# Mutating a minibinder against a Streptomyces helix-turn-helix protein

A leucine stands out among small alanines on one helix of our target, a helix-turn-helix domain-containing protein from Streptomyces. Arginines and serines lie close by, so greasy and polar surfaces sit side by side.

Target sequence: MPSLSRAAHAPYAPLAAHLATLRKSVRLSQRSLALAAAVSRGTIQNAESGTSAPSLAVLDAILDACRASDHARHDAHTLRDRGRTAARGRPVIAPATQFIYGRGALAAVLASVYEKAGAPSPTTFTRPAAGLTPIPRTTLYNIVNRRRLPATEEQLETFLAVCRVKPSDRAHIHQAWHGLRVFPHPKPPTHRASTQDRATARETVPADAAVRRHR

Starting minibinder, 64 residues: QLPGISPSALKDAREMLEELRASRSPEEVRQARTAYEILRARARASGDTSPEVRRILAEFERLL

Predicted structure:
Amino acid sequence: MPSLSRAAHAPYAPLAAHLATLRKSVRLSQRSLALAAAVSRGTIQNAESGTSAPSLAVLDAILDACRASDHARHDAHTLRDRGRTAARGRPVIAPATQFIYGRGALAAVLASVYEKAGAPSPTTFTRPAAGLTPIPRTTLYNIVNRRRLPATEEQLETFLAVCRVKPSDRAHIHQAWHGLRVFPHPKPPTHRASTQDRATARETVPADAAVRRHR
Amino acid sequence: QLPGISPSALKDAREMLEELRASRSPEEVRQARTAYEILRARARASGDTSPEVRRILAEFERLL
């Protein structure tokens, strides 16, 4: 096959190869794997096609049926995320999680982990795993478009879990989220001398002056 | 509650059992035994005790 330019692009080819290797290592045909994973034969064929990805639930069922090691399972999820990111082609520039300084940086990090996770479907957020708080579709879109941050720590936890963010990054992100609620945004240095602002008798609490309550 | 075994997977299981009845080559027996063990483990983990799943597992046990 010619390499990239004329062949059908298969953003999930590395995942497909990994899954086929795992299936063959336990000496299962695609039909036997479908039986063991409790999915259709066509689902296995599609997962090994390289042109589409199984859902997370189906991927985990395949991995369980192949008795995948923790390393092989992690690699499969990484390859799935890479395939979805490649299919979307939408890079997001964001700082490393230990350098999140401010609301905009946190918003960029959240959008970045969403895209690196392959932009998981809205259903994975609105109907998450048991024990996680659902995120409404509108809230999800506001987060990934950097219009809002998660309103509660439970929403943040769900977002990071669905995006499969590694534990050390989760810790930094939670720390940054909490920091924005306790430590107000630093006031940028003003260029002007302060002499005239005394005549207006206004301290710099104008933004937080609306703090009375939002509901 | 975990989801049970899908109808299409059960259809594939019945087809595999028919092929095993028709031919008991060492490769087919090995594949069936491995798939049986995995299916049994999945049924236990999901708590699927449906009569059809139990019947299919019992048929594998009889032939293997």

All structures and binding changes here come from computer prediction, and none from the bench. Each mutant is made from the current lead, at first the starting design, and compared with it.

## 1. Ala13Phe and Arg42Val

Ala13Phe enlarges a side chain on binder helix 1, and Arg42Val removes a charge from helix 2. The starting design has no reliable placement on the target, so neither old residue has known contacts. The mutant ranks worse. Its placement is also uncertain, leaving no contacts to explain why.

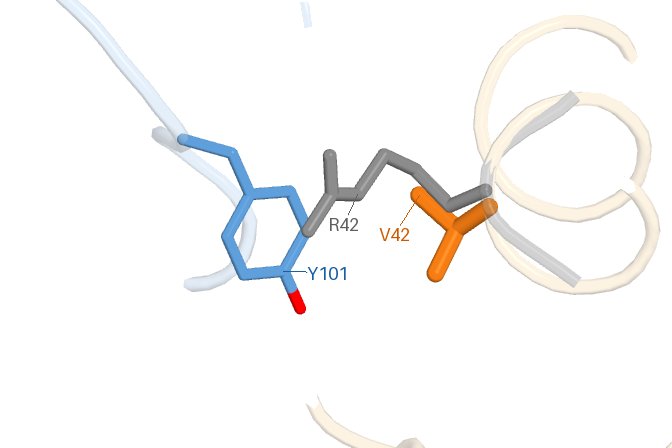
Arg42Val near target Tyr101, with the old binder laid onto the new pose; in close-ups the old side chain is gray, the new one orange and target residues blue. Here and below, any dashes link polar atoms that lie close in one sampled model; some don't hold up in repeat predictions, and the text doesn't count them.

## 2. Gln31Glu and Ile38Met

On helix 2 of the still unplaced binder, Gln31Glu adds a negative charge and Ile38Met swaps a branched side chain for a flexible one. The modelled interaction gets weaker. Again there is no trustworthy complex to interpret.

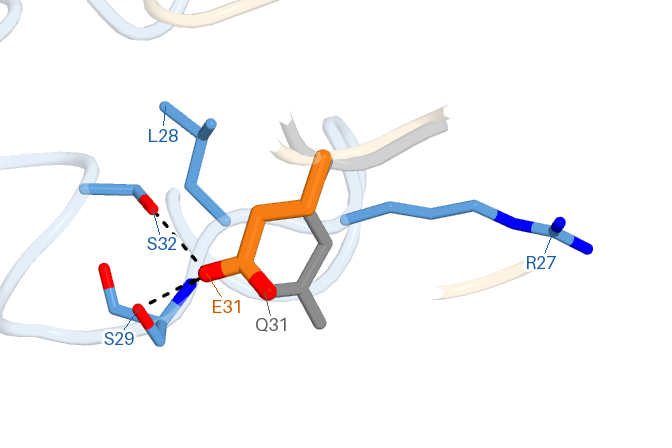
Gln31Glu with target Arg27, Leu28, Ser29 and Ser32.

## 3. Asp12Thr and Ala35Gly

Asp12Thr neutralizes a charge on helix 1, and Ala35Gly removes a methyl from helix 2, neither at a position with established contacts. This mutant ranks far better and becomes the current lead.

The binder now has a defined position: its Thr12 packs against target Arg31 and Leu35, while its Gly35 grazes target Ser32 and Leu35. Threonine probably suits a leucine neighbor better than aspartate does, and glycine may let the helices approach, but their contributions cannot be separated.

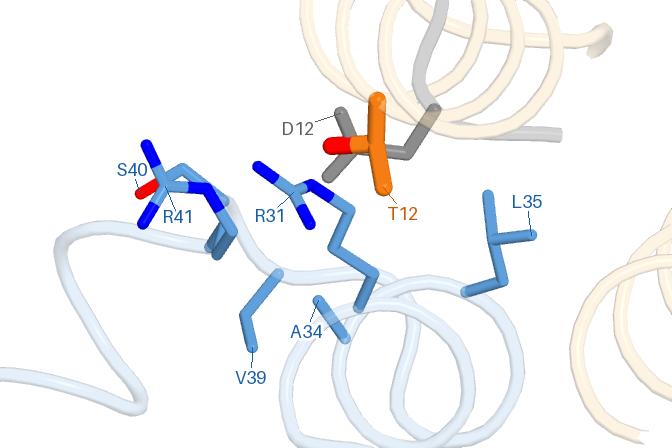
Asp12Thr with target Arg31, Ala34, Leu35, Val39, Ser40 and Arg41.

## 4. Met16Val and Ala22Ser

Both mutations fall on helix 1, where binder Met16 rests against target Arg31 and binder Ala22 makes no consistent contact. The pair is predicted to weaken binding greatly, and the placement becomes uncertain. Valine's shorter reach or serine's lower helix propensity could be responsible.

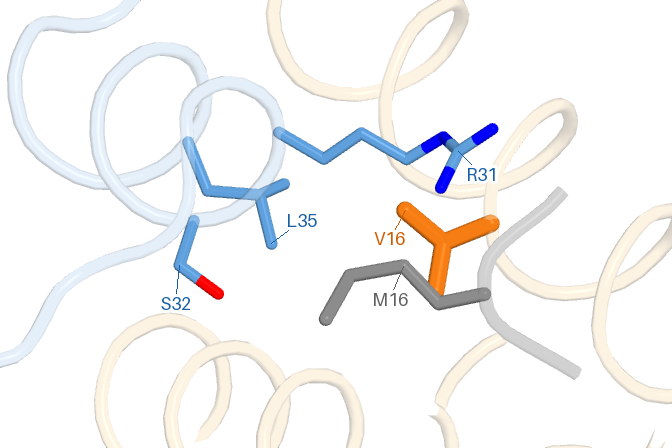
Met16Val with target Arg31, Ser32 and Leu35.

## 5. Ser8Phe and Glu19Arg

Binder Ser8 lies against target Ser40, and binder Glu19 just brushes target Arg31. Replacing them with phenylalanine and arginine is predicted to be severely damaging. No dependable pose remains. The ring may crowd the target's loop, and the new positive charge may repel its arginine.

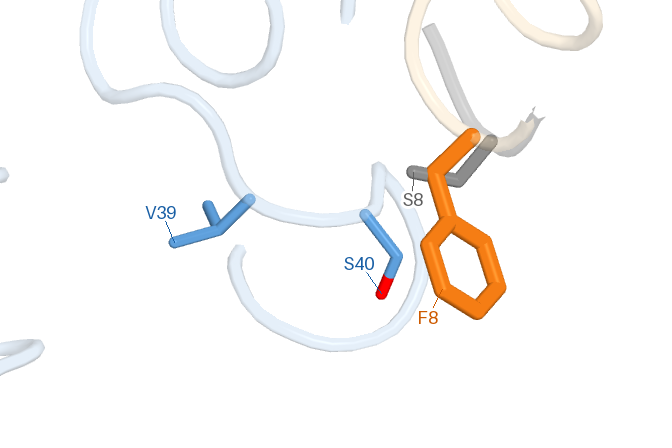
Ser8Phe with target Val39 and Ser40.

## 6. Glu15Arg and Ile38Ala

Binder Glu15 forms salt bridges with target Arg31 and Arg41, while binder Ile38 packs against target Ser32, Leu35 and Ala36. With arginine and alanine in their places, the modelled interaction gets much weaker and the pose is no longer reliable. Turning attraction to those arginines into repulsion is a plausible cause, though the trimmed isoleucine could contribute.

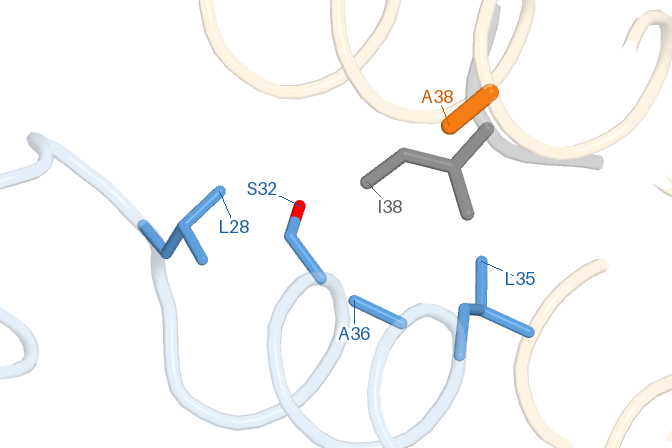
Ile38Ala, laid onto the earlier design's pose, with target Leu28, Ser32, Leu35 and Ala36.

## 7. Ala9Met and Arg30Gln

Binder Ala9 only skims target Leu35. Binder Arg30 lies along target Arg27, hydrogen bonding to its backbone despite their like charges. Changing them to methionine and glutamine is predicted to be tolerated, with essentially no change in rank, and the current lead stays.

The new Met9 packs against target Leu35 and Ala38, while Gln30 has no lasting contact. Gain and loss may cancel, or neither may matter much.

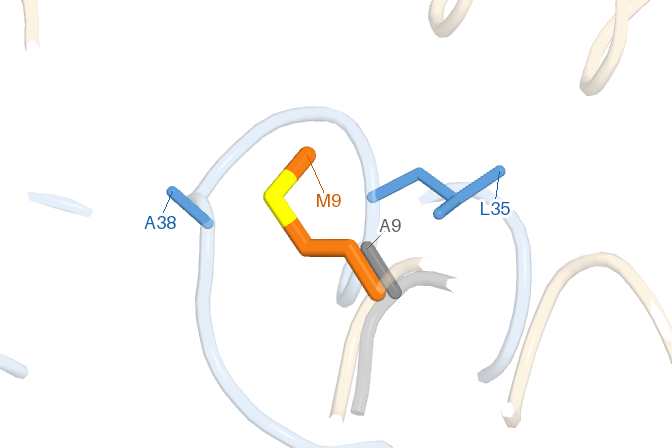
Ala9Met with target Leu35 and Ala38.

## 8. Ser8Gly and Arg42Asn

These mutations shorten binder Ser8, which touches target Ser40, and binder Arg42, which leans on target Ala38. The mutant ranks far worse and cannot be placed with confidence. Asparagine lacks arginine's reach and glycine can loosen a helix, so either might be at fault.

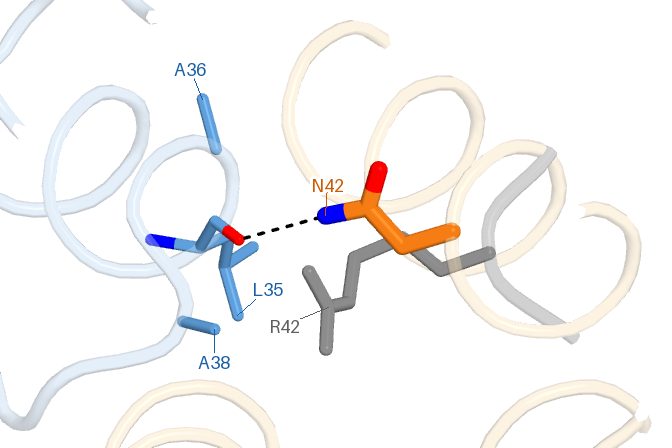
Arg42Asn with target Leu35, Ala36 and Ala38.

## 9. Ile38Gly and Leu39Phe

Ile38Gly removes the side chain lying against target Ser32, Leu35 and Ala36. Next door, Leu39Phe puts a ring where the binder had no regular contact. Together they are predicted to strengthen binding greatly, and both pass into the current lead.

The pose shifts. Binder Phe39 packs against target Leu35, and Gly38 lightly touches target Ala36. Binder Ala9 now meets target Ala38, while binder Thr12 reaches target Ala34 and hydrogen bonds to the backbone of target Val39. Binder Thr12 and Glu15 stop packing against target Arg31. Removing bulk probably lets helix 2 settle with the ring against the leucine, although neither mutation is tested alone.

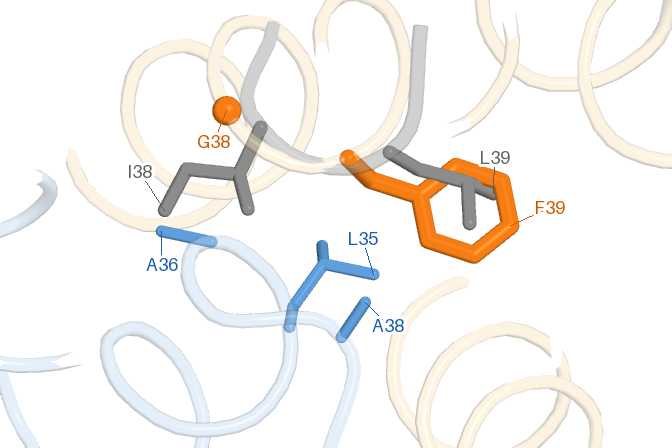
Ile38Gly and Leu39Phe with target Leu35, Ala36 and Ala38, the old binder laid onto the new pose.

## 10. Gln31Glu and Tyr36Asp

Binder Gln31 packs against target Leu28 and hydrogen bonds with target Arg27, Ser29 and Ser32, partly through backbone atoms. Binder Tyr36 grazes target Leu35. Making both positions acidic leaves the modelled interaction far weaker, without a credible pose. Glutamate cannot donate hydrogen bonds as glutamine's amide does, and aspartate is a poor neighbor for leucine; both may count.

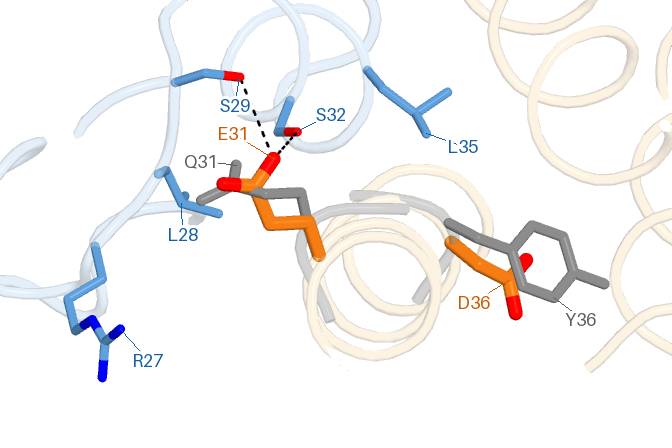
Gln31Glu and Tyr36Asp with target Arg27, Leu28, Ser29, Ser32 and Leu35.

## 11. Arg42Leu and Phe60Leu

Binder Arg42 now packs against target Ala37, Ala38 and Ala61, hydrogen bonds to the Ala37 backbone and forms a salt bridge with target Asp64. From helix 3, binder Phe60 touches target Leu35. Leucine at both positions is predicted to be highly damaging, and the placement turns uncertain. Losing the arginine's polar bonds is a likely cause, perhaps compounded by losing the ring.

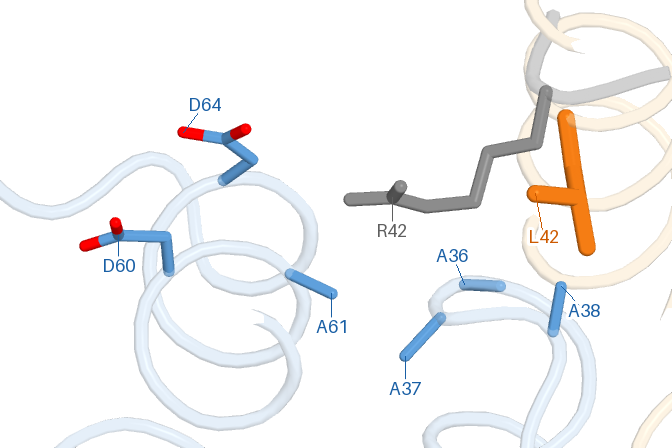
Arg42Leu, laid onto the earlier design's pose, with target Ala36, Ala37, Ala38, Asp60, Ala61 and Asp64.

## 12. Arg30Ala and Arg42Glu

Here the binder gives up Arg30, which contacts target Arg27, and reverses the charge at Arg42, the partner of target Asp64. The result ranks far worse, with no reliable pose. Since binder Arg30 was replaced without net cost in mutant 7, suspicion falls mainly on a glutamate facing that aspartate.

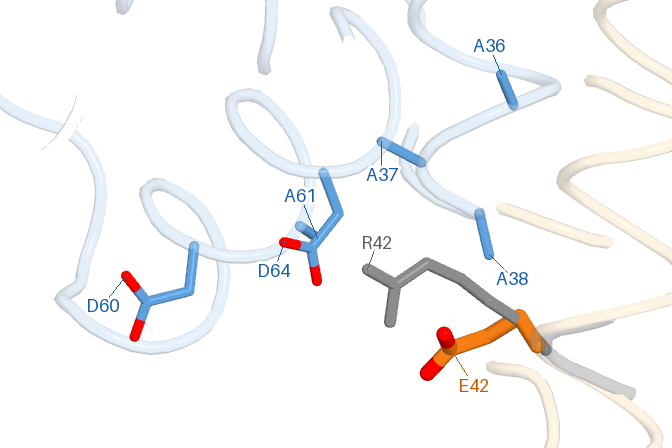
Arg42Glu with target Ala36, Ala37, Ala38, Asp60, Ala61 and Asp64.

## 13. Gln31Ala and Arg42Glu

The same reversal opposite target Asp64 is paired with Gln31Ala, which removes the binder's amide beside target Ser29 and Ser32. Predicted binding weakens sharply, and the model cannot settle on a placement. Helix 2 probably loses polar anchors at both ends of its contact surface, though the cost of each is unknown.

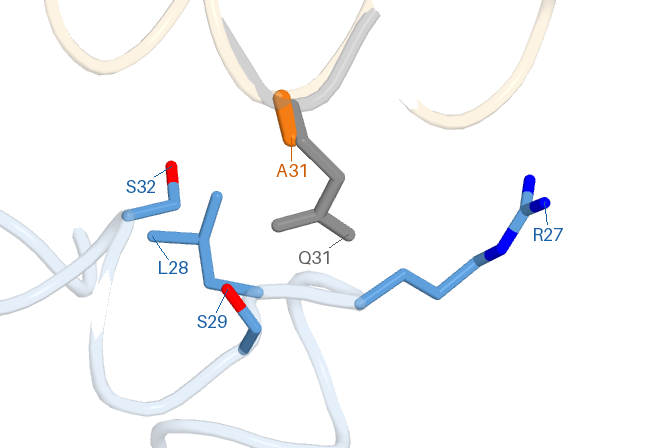
Gln31Ala, laid onto the earlier design's pose, with target Arg27, Leu28, Ser29 and Ser32.

## 14. Ala32Val and Arg42Leu

Ala32Val enlarges a binder residue that skims target Leu35, while Arg42Leu replaces the arginine bonded to target Ala37 and Asp64. The modelled interaction gets much weaker.

This time a pose survives. Binder Val32 only brushes target Ser32 and Leu35. Binder Leu42 still packs against target Ala37 and Ala38, but the hydrogen bond, salt bridge and contact with target Ala61 are gone. Hydrophobic packing alone seems unable to replace arginine here, though the valine may share the blame.

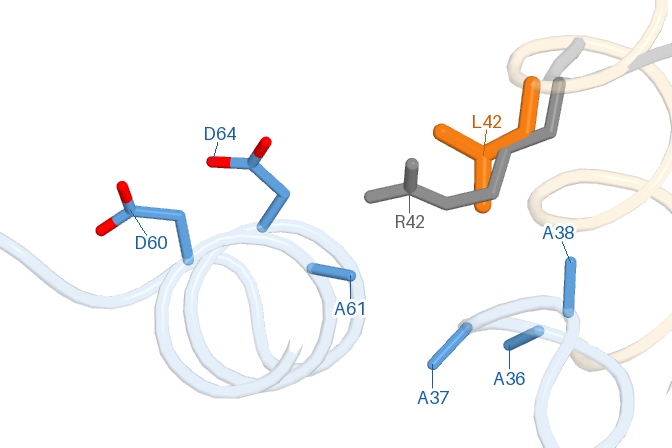
Arg42Leu with target Ala36, Ala37, Ala38, Asp60, Ala61 and Asp64.

## 15. Glu19Lys and Phe39Leu

Binder Glu19 forms a salt bridge with target Arg31 in the current lead, and binder Phe39 presses on target Leu35. Substituting lysine and leucine is predicted to weaken binding substantially.

Both new side chains touch the same partners, but Lys19 brings a positive charge close to the arginine. Binder Ala9 gains packing with target Val39, while binder Arg42 loses packing with target Ala37. Repulsion is a likely cause, and leucine may also fill the space less well than the ring.

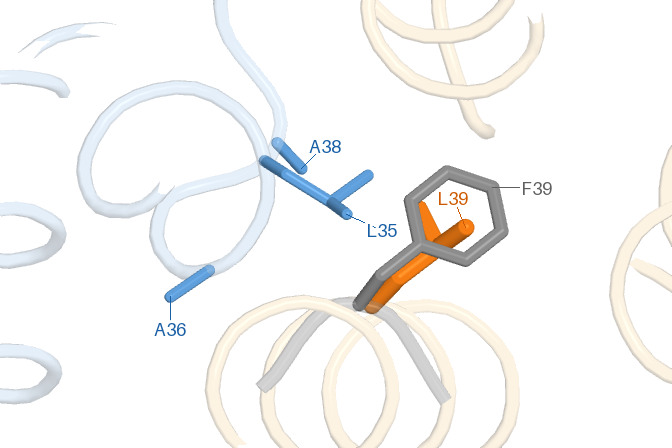
Phe39Leu with target Leu35, Ala36 and Ala38.

## 16. Met16Val and Thr34Gln

Binder Met16 now lies against target Arg31, Ser32 and Leu35, and binder Thr34 against target Leu28. Changing them to valine and glutamine is predicted to be advantageous, and this mutant becomes the current lead.

Binder Val16 keeps target Arg31 and Leu35, and Gln34 keeps target Leu28. Binder Gln31 loses its hydrogen bond to the target's Arg27 backbone and some contact with target Ser32, so the contacts do not explain the gain. Met16Val also appeared in mutant 4, which ranked far worse; its effect may depend on the pose or the accompanying mutation.

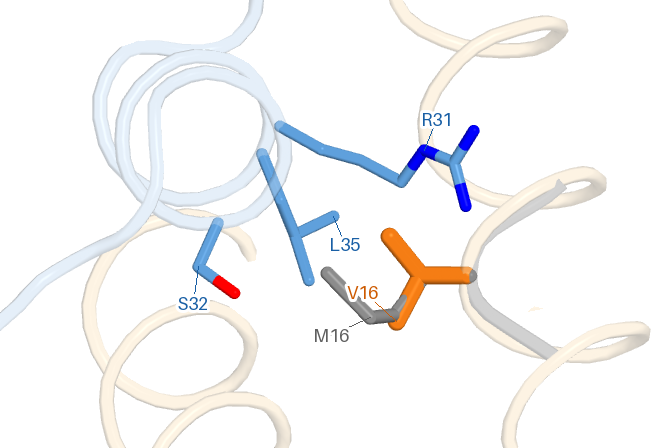
Met16Val with target Arg31, Ser32 and Leu35.

## 17. Gly35Ala and Phe39Leu

Binder Gly35 lightly touches target Ser32, Leu35 and Ala36, while binder Phe39 rests on target Leu35. Restoring the original alanine and leucine yields a mutant that ranks far worse and has no dependable pose. The methyl may hold the helices apart, and this further setback involving Phe39Leu suggests that the ring matters.

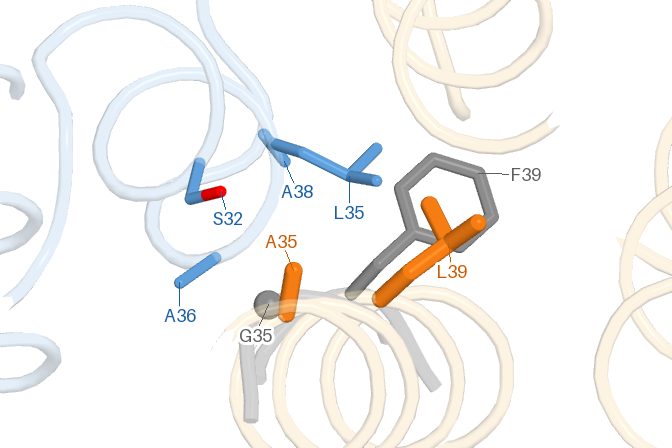
Gly35Ala and Phe39Leu with target Ser32, Leu35, Ala36 and Ala38.

## What this target wants

The best design is mutant 16, carrying Asp12Thr, Met16Val, Thr34Gln, Ala35Gly, Ile38Gly and Leu39Phe. It ranks far better than the start and has a confidently predicted interface.

Final sequence: QLPGISPSALKTAREVLEELRASRSPEEVRQARQGYEGFRARARASGDTSPEVRRILAEFERLL

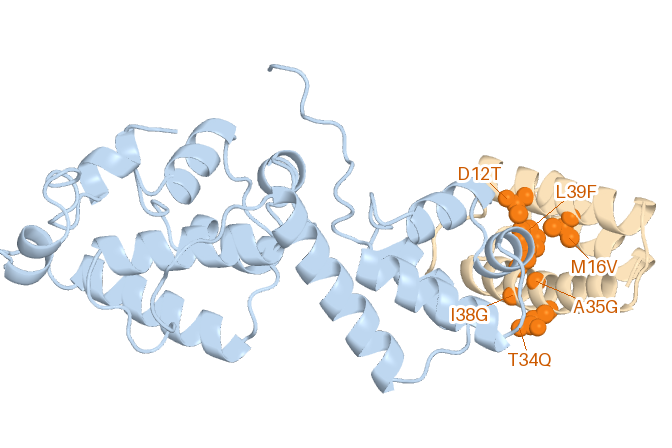
The final complex, with the target pale blue, the binder pale orange and side chains that differ from the start as orange spheres.

The predictions favor surrounding target Leu35 with binder Thr12, Val16, Phe39 and Phe60, with the threonine also hydrogen bonding to the target's Val39 backbone. They favor glycine at binder positions 35 and 38, probably to allow a close approach.

Around that core, they favor an acid at binder position 19 facing target Arg31, and glutamine at 31 to hydrogen bond with target Ser29 and Ser32, joined by binder Gln34 against target Leu28. Position 42 appears to need arginine, which in the final model bonds to the target's Ala37 backbone and packs against target Ala37, Ala38 and Ala61. Binder positions 9 and 30 make contacts but seem more forgiving.

Because mutations come in pairs, individual preferences remain inferences. The predictions argue against positive charges near target Arg31, acids near target Asp64, replacing binder Gln31 or Arg42, and shrinking the binder's aromatic rings against target Leu35.